User: The target is a bacterial DUF433-containing protein.

Target sequence: MQFEDYFYFFEDEIRLKGHRIWIDDVVNYYHQGYSPEQIASEFPGLKLEVLYATIAYYLHNQAQIDAYITQLKAWRERQYQTARTNSMMHRLRERVQRSP

Starting nanobody, numbered sequentially along the chain: QVQLVESGGGSVQPGESLRLSCQASGRLSDIKVVAWYRQAPGKQRELVARIRSSGDIAYGDSAWGRFTISRDNTRNTVYLQMTSLNVEDTAVYYCNGFRLNVPNGPTLLEYWGRGTQVTVSS

The two are predicted to dock like this:
């Protein structure tokens, strides 16, 4: 079993397989100093195996995933700035679940 | 190596139409998100339209109701059909694409074309 088996890689997104949780959501809590147990409490129904696999994947690819998250944030900011007259629609789109 | 090349720009009168093309040198299916941006003199680059490989489409406010983005993987091309053009649409139009590369750690690869000029004047 490889780390990638825990994720769904779709377009520009890295989603935890079986969950509506993205890797940047988990990593953001990790950067704030949350313990794995504290992170789990933020995501009801997240299996601990999936959570620990996500953290391990992050630590194994830390430089690349940090860069990915930075690029993703920059891209989202460009979209937000461009669509400022539709800010309600832009915020709604960002909060809607990204996978079918 | 993927390159994005824009074409189809030119000078038109208000009310006329243009179709821009963005052709990928590699497989377009490897480019999961393709967008058109534009930049008018003295202004910041703004999103015009975006299409994902899934077919999901979004438009910026300036394009809504007038422009259509479409994707043709057999021709390795993304199109921007522009109708009801006005002077405010004068800009350099850029093709932009993203690919998530997963092997050996995930990397978001970004590609930009050199742009094509669209000029709308009477």
């Amino acid at each position: 079993m490889q780390f990638e088996d825990y994720f769904y890689f779709f377009e520009d997104e890295i989603r935890l397989k079986g969950h509506r949780i993205w890797i940047d959501d988990v990593v953001n809590y990790y950067h704030q100093g949350y313990s794995p147990e504290q992170i789990a409490s933020e995501f009801p129904g997240l299996k601990l195996e999936v959570l620990y696999a996500t953290i391990a994947y992050y630590l194994h690819n830390q430089a690349q995933i940090d860069a990915y998250i930075t690029q993703l944030k920059a891209w989202r900011e460009r979209q937000y700035q461009t669509a400022r007259t539709n800010s309600m629609m832009h915020r709604l789109r960002e909060r809607v679940q990204r996978s079918p | 190596q993927v390159q994005l090349v824009e074409s189809g720009g030119g000078s038109v009168q208000p009310g006329e139409s243009l179709r821009l093309s963005c052709q990928a040198s590699g497989r377009l299916s490897d480019i999961k998100v393709v967008a058109w941006y534009r930049q008018a003199p003295g202004k910041q680059r703004e999103l015009v339209a975006r299409i994902r490989s899934s077919g999901d489409i979004a438009y910026g406010d300036s394009a809504w109701g007038r422009f259509t983005i479409s994707r043709d993987n057999t021709r390795n091309t993304v199109y921007l059909q522009m109708t009801s053009l006005n002077v405010e649409d004068t800009a350099v139009y850029y093709c932009n694409g993203f690919r998530l590369n997963v092997p050996n750690g995930p990397t978001l690869l970004e590609y930009w074309g050199r742009g094509t000029q669209v000029t709308v004047s009477s």

Model: All structures and binding effects discussed here are computed predictions, not experimental results.

User: The first trial makes two substitutions in the binder's CDR3, N104T and P106I. What happens?

Model: The backbone of N104 hydrogen-bonds to target Q64, and P106 nestles among target I14, Y57, N61 and I65. The variant is a far poorer predicted binder and cannot be placed reliably on the target, so the starting design stays. Proline's rigid ring may shape this loop, though the two substitutions cannot be separated here.

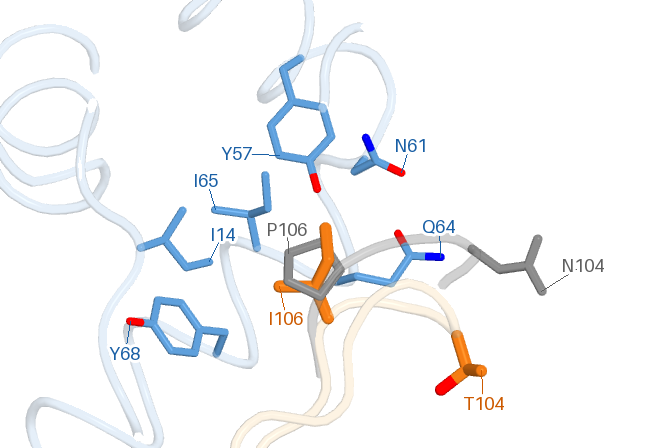
N104T and P106I near target I14, Y57, N61, Q64 and I65, with old side chains gray, new ones orange and target residues blue. These views use one predicted model apiece and draw its polar contacts as dashes; only those that persist from model to model count as bonds in the text.

User: What about S53F in CDR2 together with F98L in CDR3?

Model: S53 hydrogen-bonds to target E11 through both backbone and side chain, while F98 lies against target W75. This pair is far superior by the score and becomes the best design so far. F53 keeps the backbone bond and L98 still meets W75. Elsewhere, binder V33 gains target D12 and W75, and binder L108 gains target L72. A smaller residue at 98 may let the surfaces settle closer, but neither substitution can be credited alone.

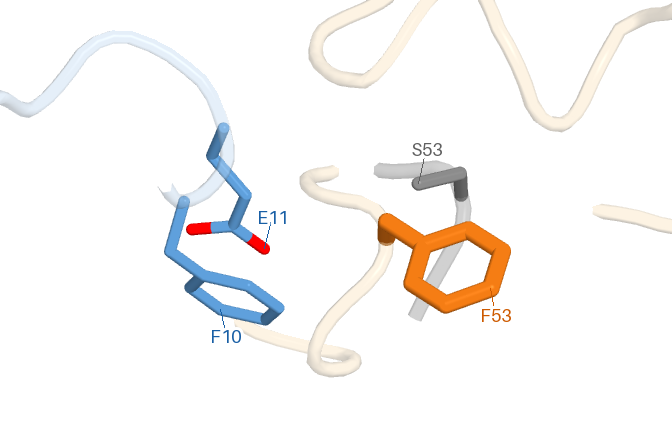
S53F beside target F10 and E11.

User: How does that design respond to D56V and L108G?

Model: In CDR2, D56 forms a salt bridge with target R98. In CDR3, L108 rests against target Y68, Q71 and L72, with a backbone hydrogen bond to Q71. Replacing both gives a much poorer predicted binder, which is dropped. No dependable binding arrangement emerges. Glycine removes the packing side chain and loosens the loop, although losing the charge at 56 could also contribute.

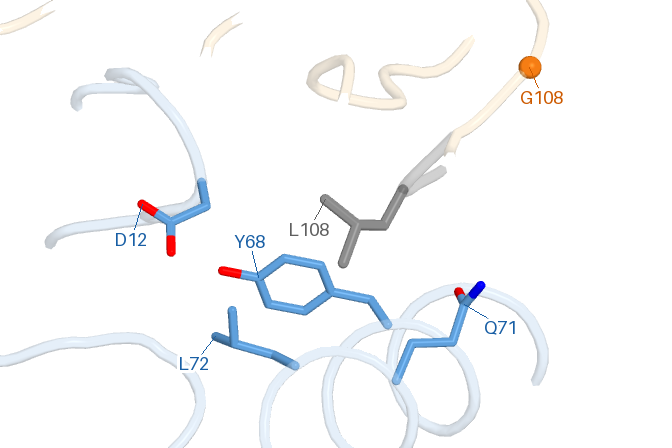
L108G laid onto the earlier design's pose, near target D12, Y68, Q71 and L72.

User: What does V102F do?

Model: V102, in CDR3, contacts target F9. With phenylalanine there, the design is far inferior by the score. The ring keeps F9 and reaches target E4, but binder N104 and G105 lose their backbone bonds to target Q64, and binder P106 trades target I14 for Q64. The extra bulk seems to displace the neighboring turn.

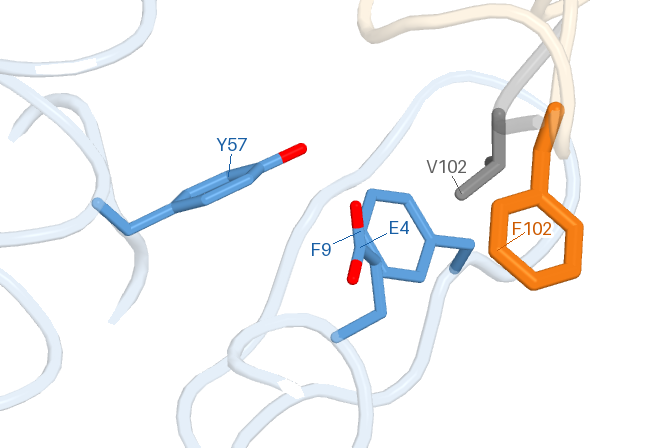
V102F with target E4, F9 and Y57.

User: And V102I, combined with G55D?

Model: V102 sits against target F9, while G55 in CDR2 has no consistent partner. The result is a poorer predicted binder, so neither is kept. I102 still touches F9 and D55 finds no steady contact. Binder D61 gains a salt bridge to target R84, but binder V33 and R50 lose target D12 and W75, respectively. Either substitution could be behind these shifts.

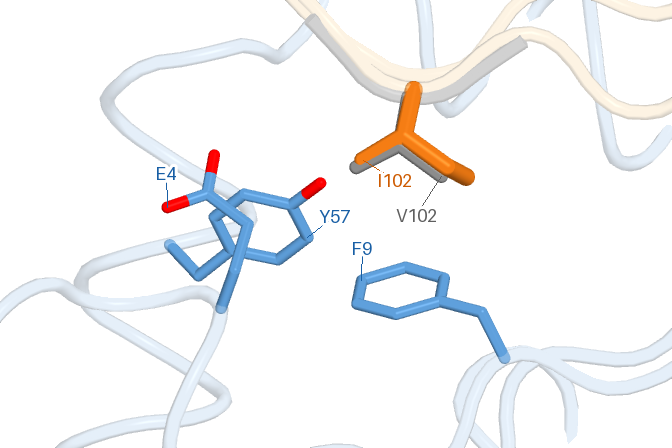
V102I with target E4, F9 and Y57.

User: How does L108V fare?

Model: L108 covers target Y68, Q71 and L72, and its backbone bonds to Q71. By the score, valine is far inferior. It retains Y68 and Q71 but loses L72 and the hydrogen bond, while binder L100 picks up target D12. Valine is hydrophobic too, but probably too short to span this stretch of target helix.

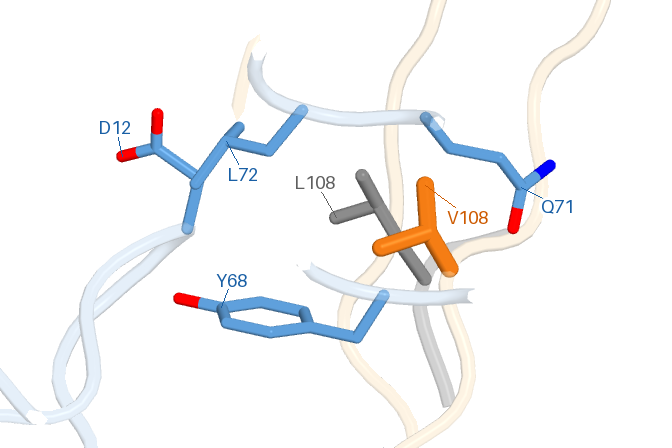
L108V facing target D12, Y68, Q71 and L72.

User: What comes of Y59L?

Model: Y59, in CDR2, only grazes target R93. Predicted binding is essentially unchanged, and tyrosine stays. Leucine makes no lasting contact, which suggests that this side chain contributes little to the interface.

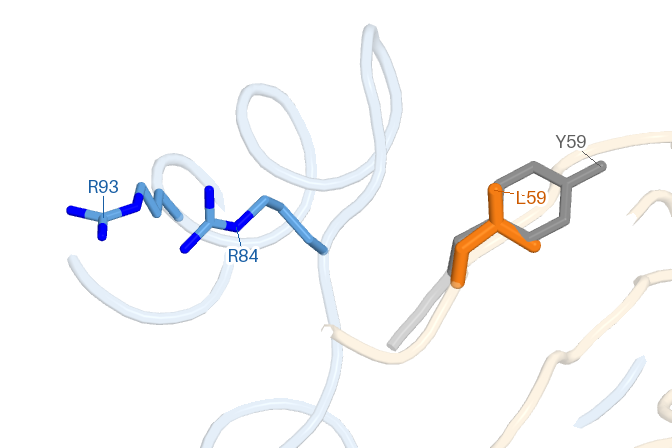
Y59L near target R84 and R93.

User: What if V102M is tried?

Model: The valine's partner is again target F9. Methionine makes a much poorer predicted binder. It keeps that contact, but binder P106 loses target N61. Every larger residue tried at 102 appears in an inferior design, so the site probably suits a compact side chain.

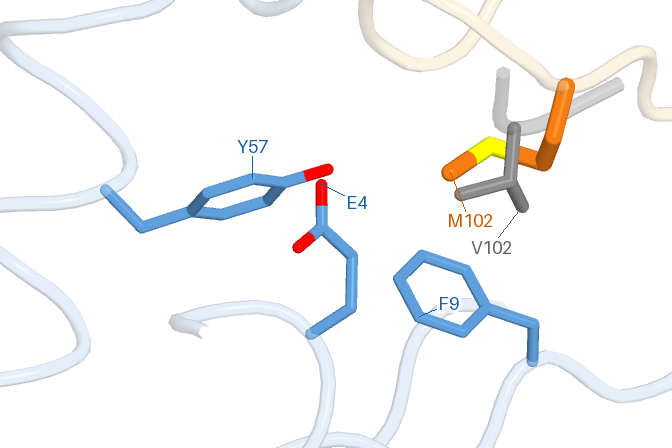
V102M alongside target E4, F9 and Y57.

User: What is the effect of L100F?

Model: L100, in CDR3, touches target F9 and Y68. The variant is inferior by the score and is set aside. Phenylalanine keeps both partners and adds target E11, D12, E13 and I14, and binder V33 gains E11. However, binder N104 and G105 lose their bonds to target Q64, and P106 loses I14. As with V102F, a ring appears to gain local contacts at the expense of the turn.

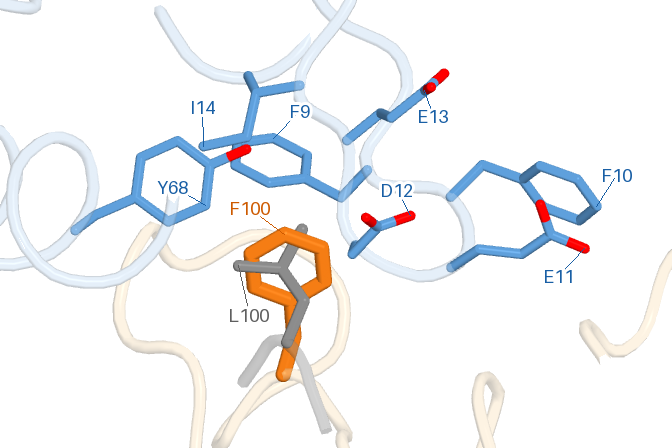
L100F among target F9, E11, D12, E13, I14 and Y68.

User: How about P106Q by itself?

Model: P106 fits between I14 on a target strand and the helical Y57, N61 and I65. Glutamine yields a far poorer predicted binder, with no trustworthy placement on the target. This trial isolates the proline's importance: a flexible, polar side chain likely replaces neither its compact packing nor its restraint on the backbone.

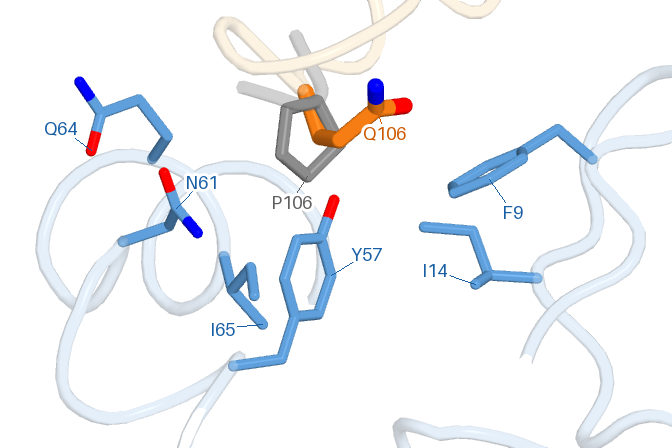
P106Q amid target I14, Y57, N61 and I65.

User: Where does G55Q lead?

Model: G55 has no regular contact with the target. The variant is about level by the score, so glycine remains. Glutamine also finds no stable partner, consistent with a position outside the binding surface.

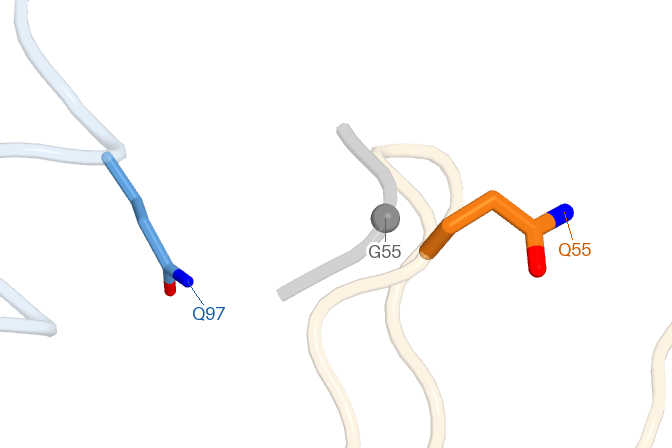
G55Q shown with target Q97.

User: What happens with A58L?

Model: A58, also in CDR2, makes no persistent contact. Leucine gives a better predicted binder, and it joins S53F and F98L in the best design so far. It brushes target Q79 and Y80. A longer hydrophobic side chain may begin to reach that helix, though such light contacts explain the gain only partly.

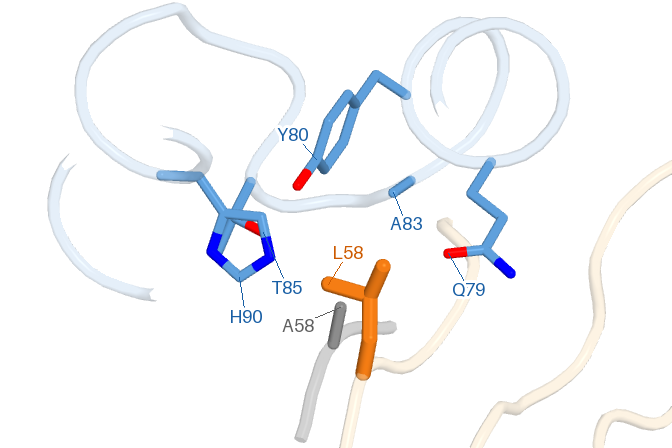
A58L near target Q79, Y80, A83, T85 and H90.

User: From there, what does F53K do?

Model: F53 hydrogen-bonds to target E11 through its backbone. Lysine is inferior by the score, so phenylalanine is retained. The backbone bond survives, but no salt bridge to E11 appears, and binder S54 loses target F10. The ring may help seat this part of CDR2 in a way that a positive charge does not.

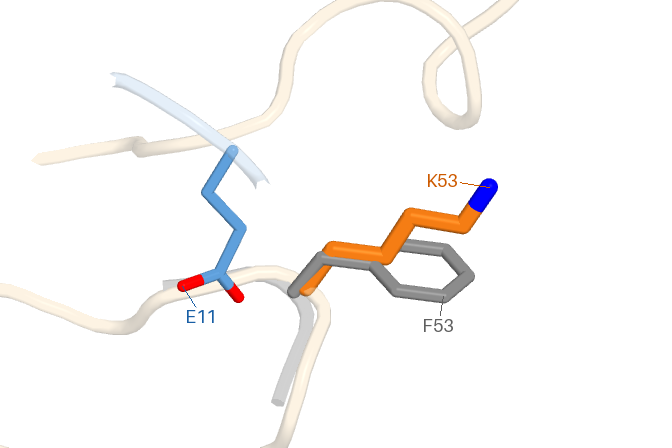
F53K next to target E11.

User: And L108E?

Model: L108 lies along target Y68, Q71 and L72, with its backbone bonded to Q71. The glutamate variant is a much poorer predicted binder. Its position on the target is too uncertain to assign contacts. Burying a negative charge against this largely nonpolar patch is probably costly.

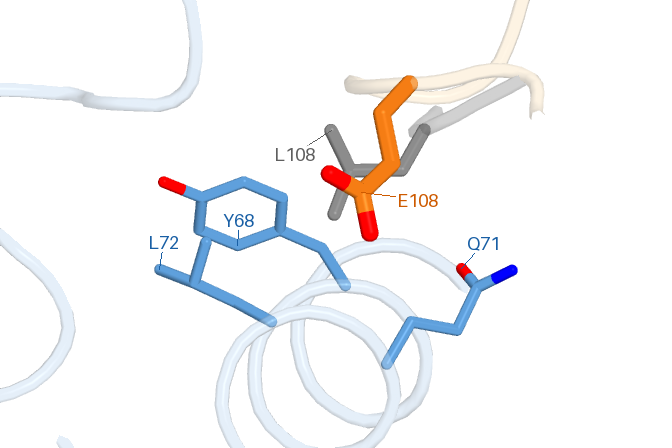
L108E laid onto the earlier design's pose, beside target Y68, Q71 and L72.

User: How does V33I turn out?

Model: In the best design so far, V33 of CDR1 contacts target W75. Isoleucine is superior by the score and is carried forward. It touches target E11 and D12 as well as W75, and binder D61 gains target A83. The added carbon plausibly fills a gap between the target's acidic loop and the tryptophan.

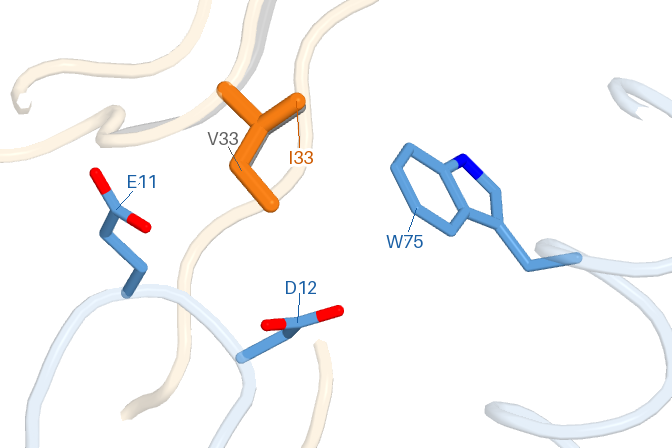
V33I with target E11, D12 and W75.

User: What does L58Q do to that design?

Model: L58 now sits against target Y80, S87 and H90. The substitution produces a poorer predicted binder, so leucine stays. Glutamine only skims target Q79, T82, N86 and E94. In the binder's framework, L47 loses a backbone bond to target T82 and D61 loses target A83. Since leucine outdoes both alanine and glutamine, the site seems to reward reach combined with hydrophobicity.

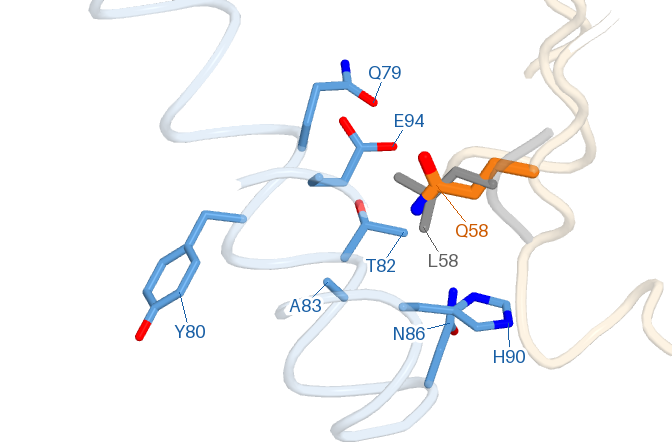
L58Q near target Q79, Y80, T82, N86, H90 and E94.

User: What about T107R?

Model: T107, in CDR3, hydrogen-bonds to target Q64. The variant is a comparable predicted binder and is not adopted. Arginine makes only glancing contact with Q64, so the threonine's hydrogen bond appears dispensable.

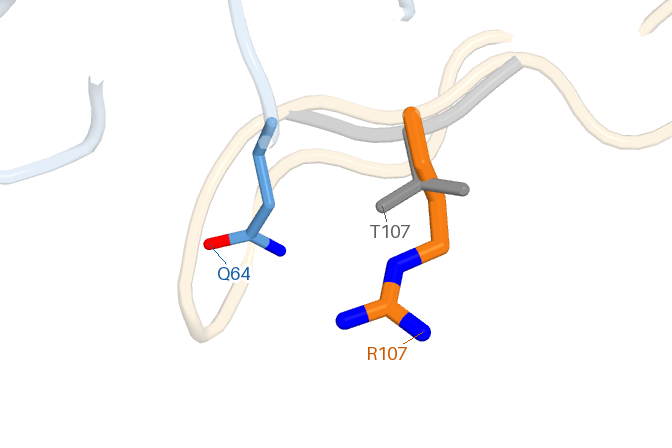
T107R beside target Q64.

User: How does L108K compare?

Model: L108 still contacts target Y68, Q71 and L72. Lysine is far inferior by the score, and no well-defined complex is predicted. With both charges faring badly, as does the shorter valine, this position likely needs a nonpolar side chain of sufficient length.

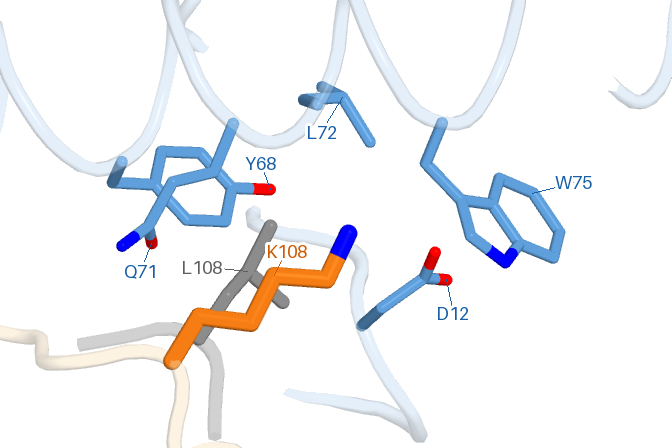
L108K with target D12, Y68, Q71, L72 and W75.

User: What follows from R50Y?

Model: R50, in CDR2, leans on target Q79 and hydrogen-bonds to it. Tyrosine makes a poorer predicted binder, so arginine is kept. Y50 preserves both interactions and adds target W75, but binder E46 loses target T82, and binder L47 loses both its contact with Q79 and its backbone bond to T82. The stiff ring may push the nearby framework away from the helix.

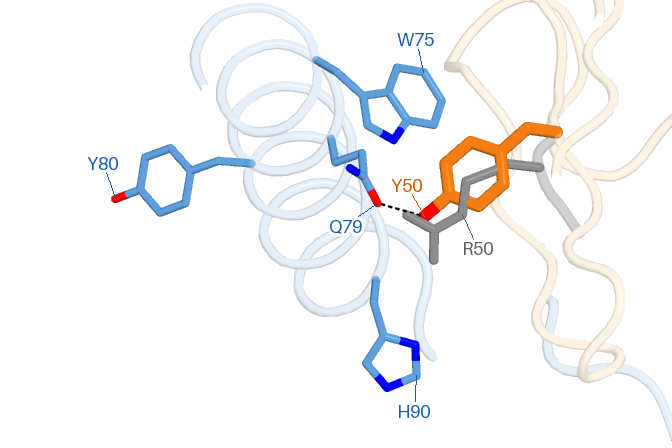
R50Y facing target W75, Q79, Y80 and H90.

User: Which design is best overall, and what does this target want from a binder?

Model: The best design carries V33I, S53F, A58L and F98L. It is a far better predicted binder than the start, with a confidently modelled interface.

Final sequence: QVQLVESGGGSVQPGESLRLSCQASGRLSDIKIVAWYRQAPGKQRELVARIRFSGDILYGDSAWGRFTISRDNTRNTVYLQMTSLNVEDTAVYYCNGLRLNVPNGPTLLEYWGRGTQVTVSS

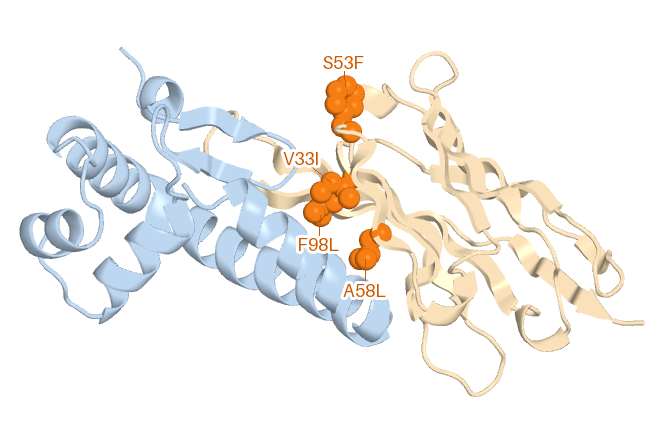
The whole final complex, with the target pale blue, the binder pale orange and side chains that differ from the start as orange spheres.

The predictions favor a closely fitted CDR3. That means proline at 106 against target I14, Y57, N61 and I65, and leucine at 108 across target Y68, Q71 and L72. Target F9 is best met by compact valine at 102 and leucine at 100, which leave the backbone of binder N104 and G105 bonded to target Q64.

Around target W75 and the acidic E11 and D12 loop, they favor isoleucine at 33, along with F53 and L98, whose benefit is seen as a pair. Binder R52 forms salt bridges to that loop, S54 hydrogen-bonds to it, and binder E110 pairs with target R78, though no trial tests these residues. Farther along the target helix, the preference is for hydrophobic leucine at 58 against Y80, S87 and H90, and arginine at 50 against Q79.

The predictions argue against a charged or shortened side chain at 108, replacing the proline at 106, extra bulk at 100 or 102, lysine at 53, glutamine at 58 and tyrosine at 50. The single substitutions at 55, 59 and 107 make little difference. Added contacts alone are a poor guide: aromatic rings at 50, 100 and 102 each touch more of the target, yet disturb other contacts and give poorer predicted binders.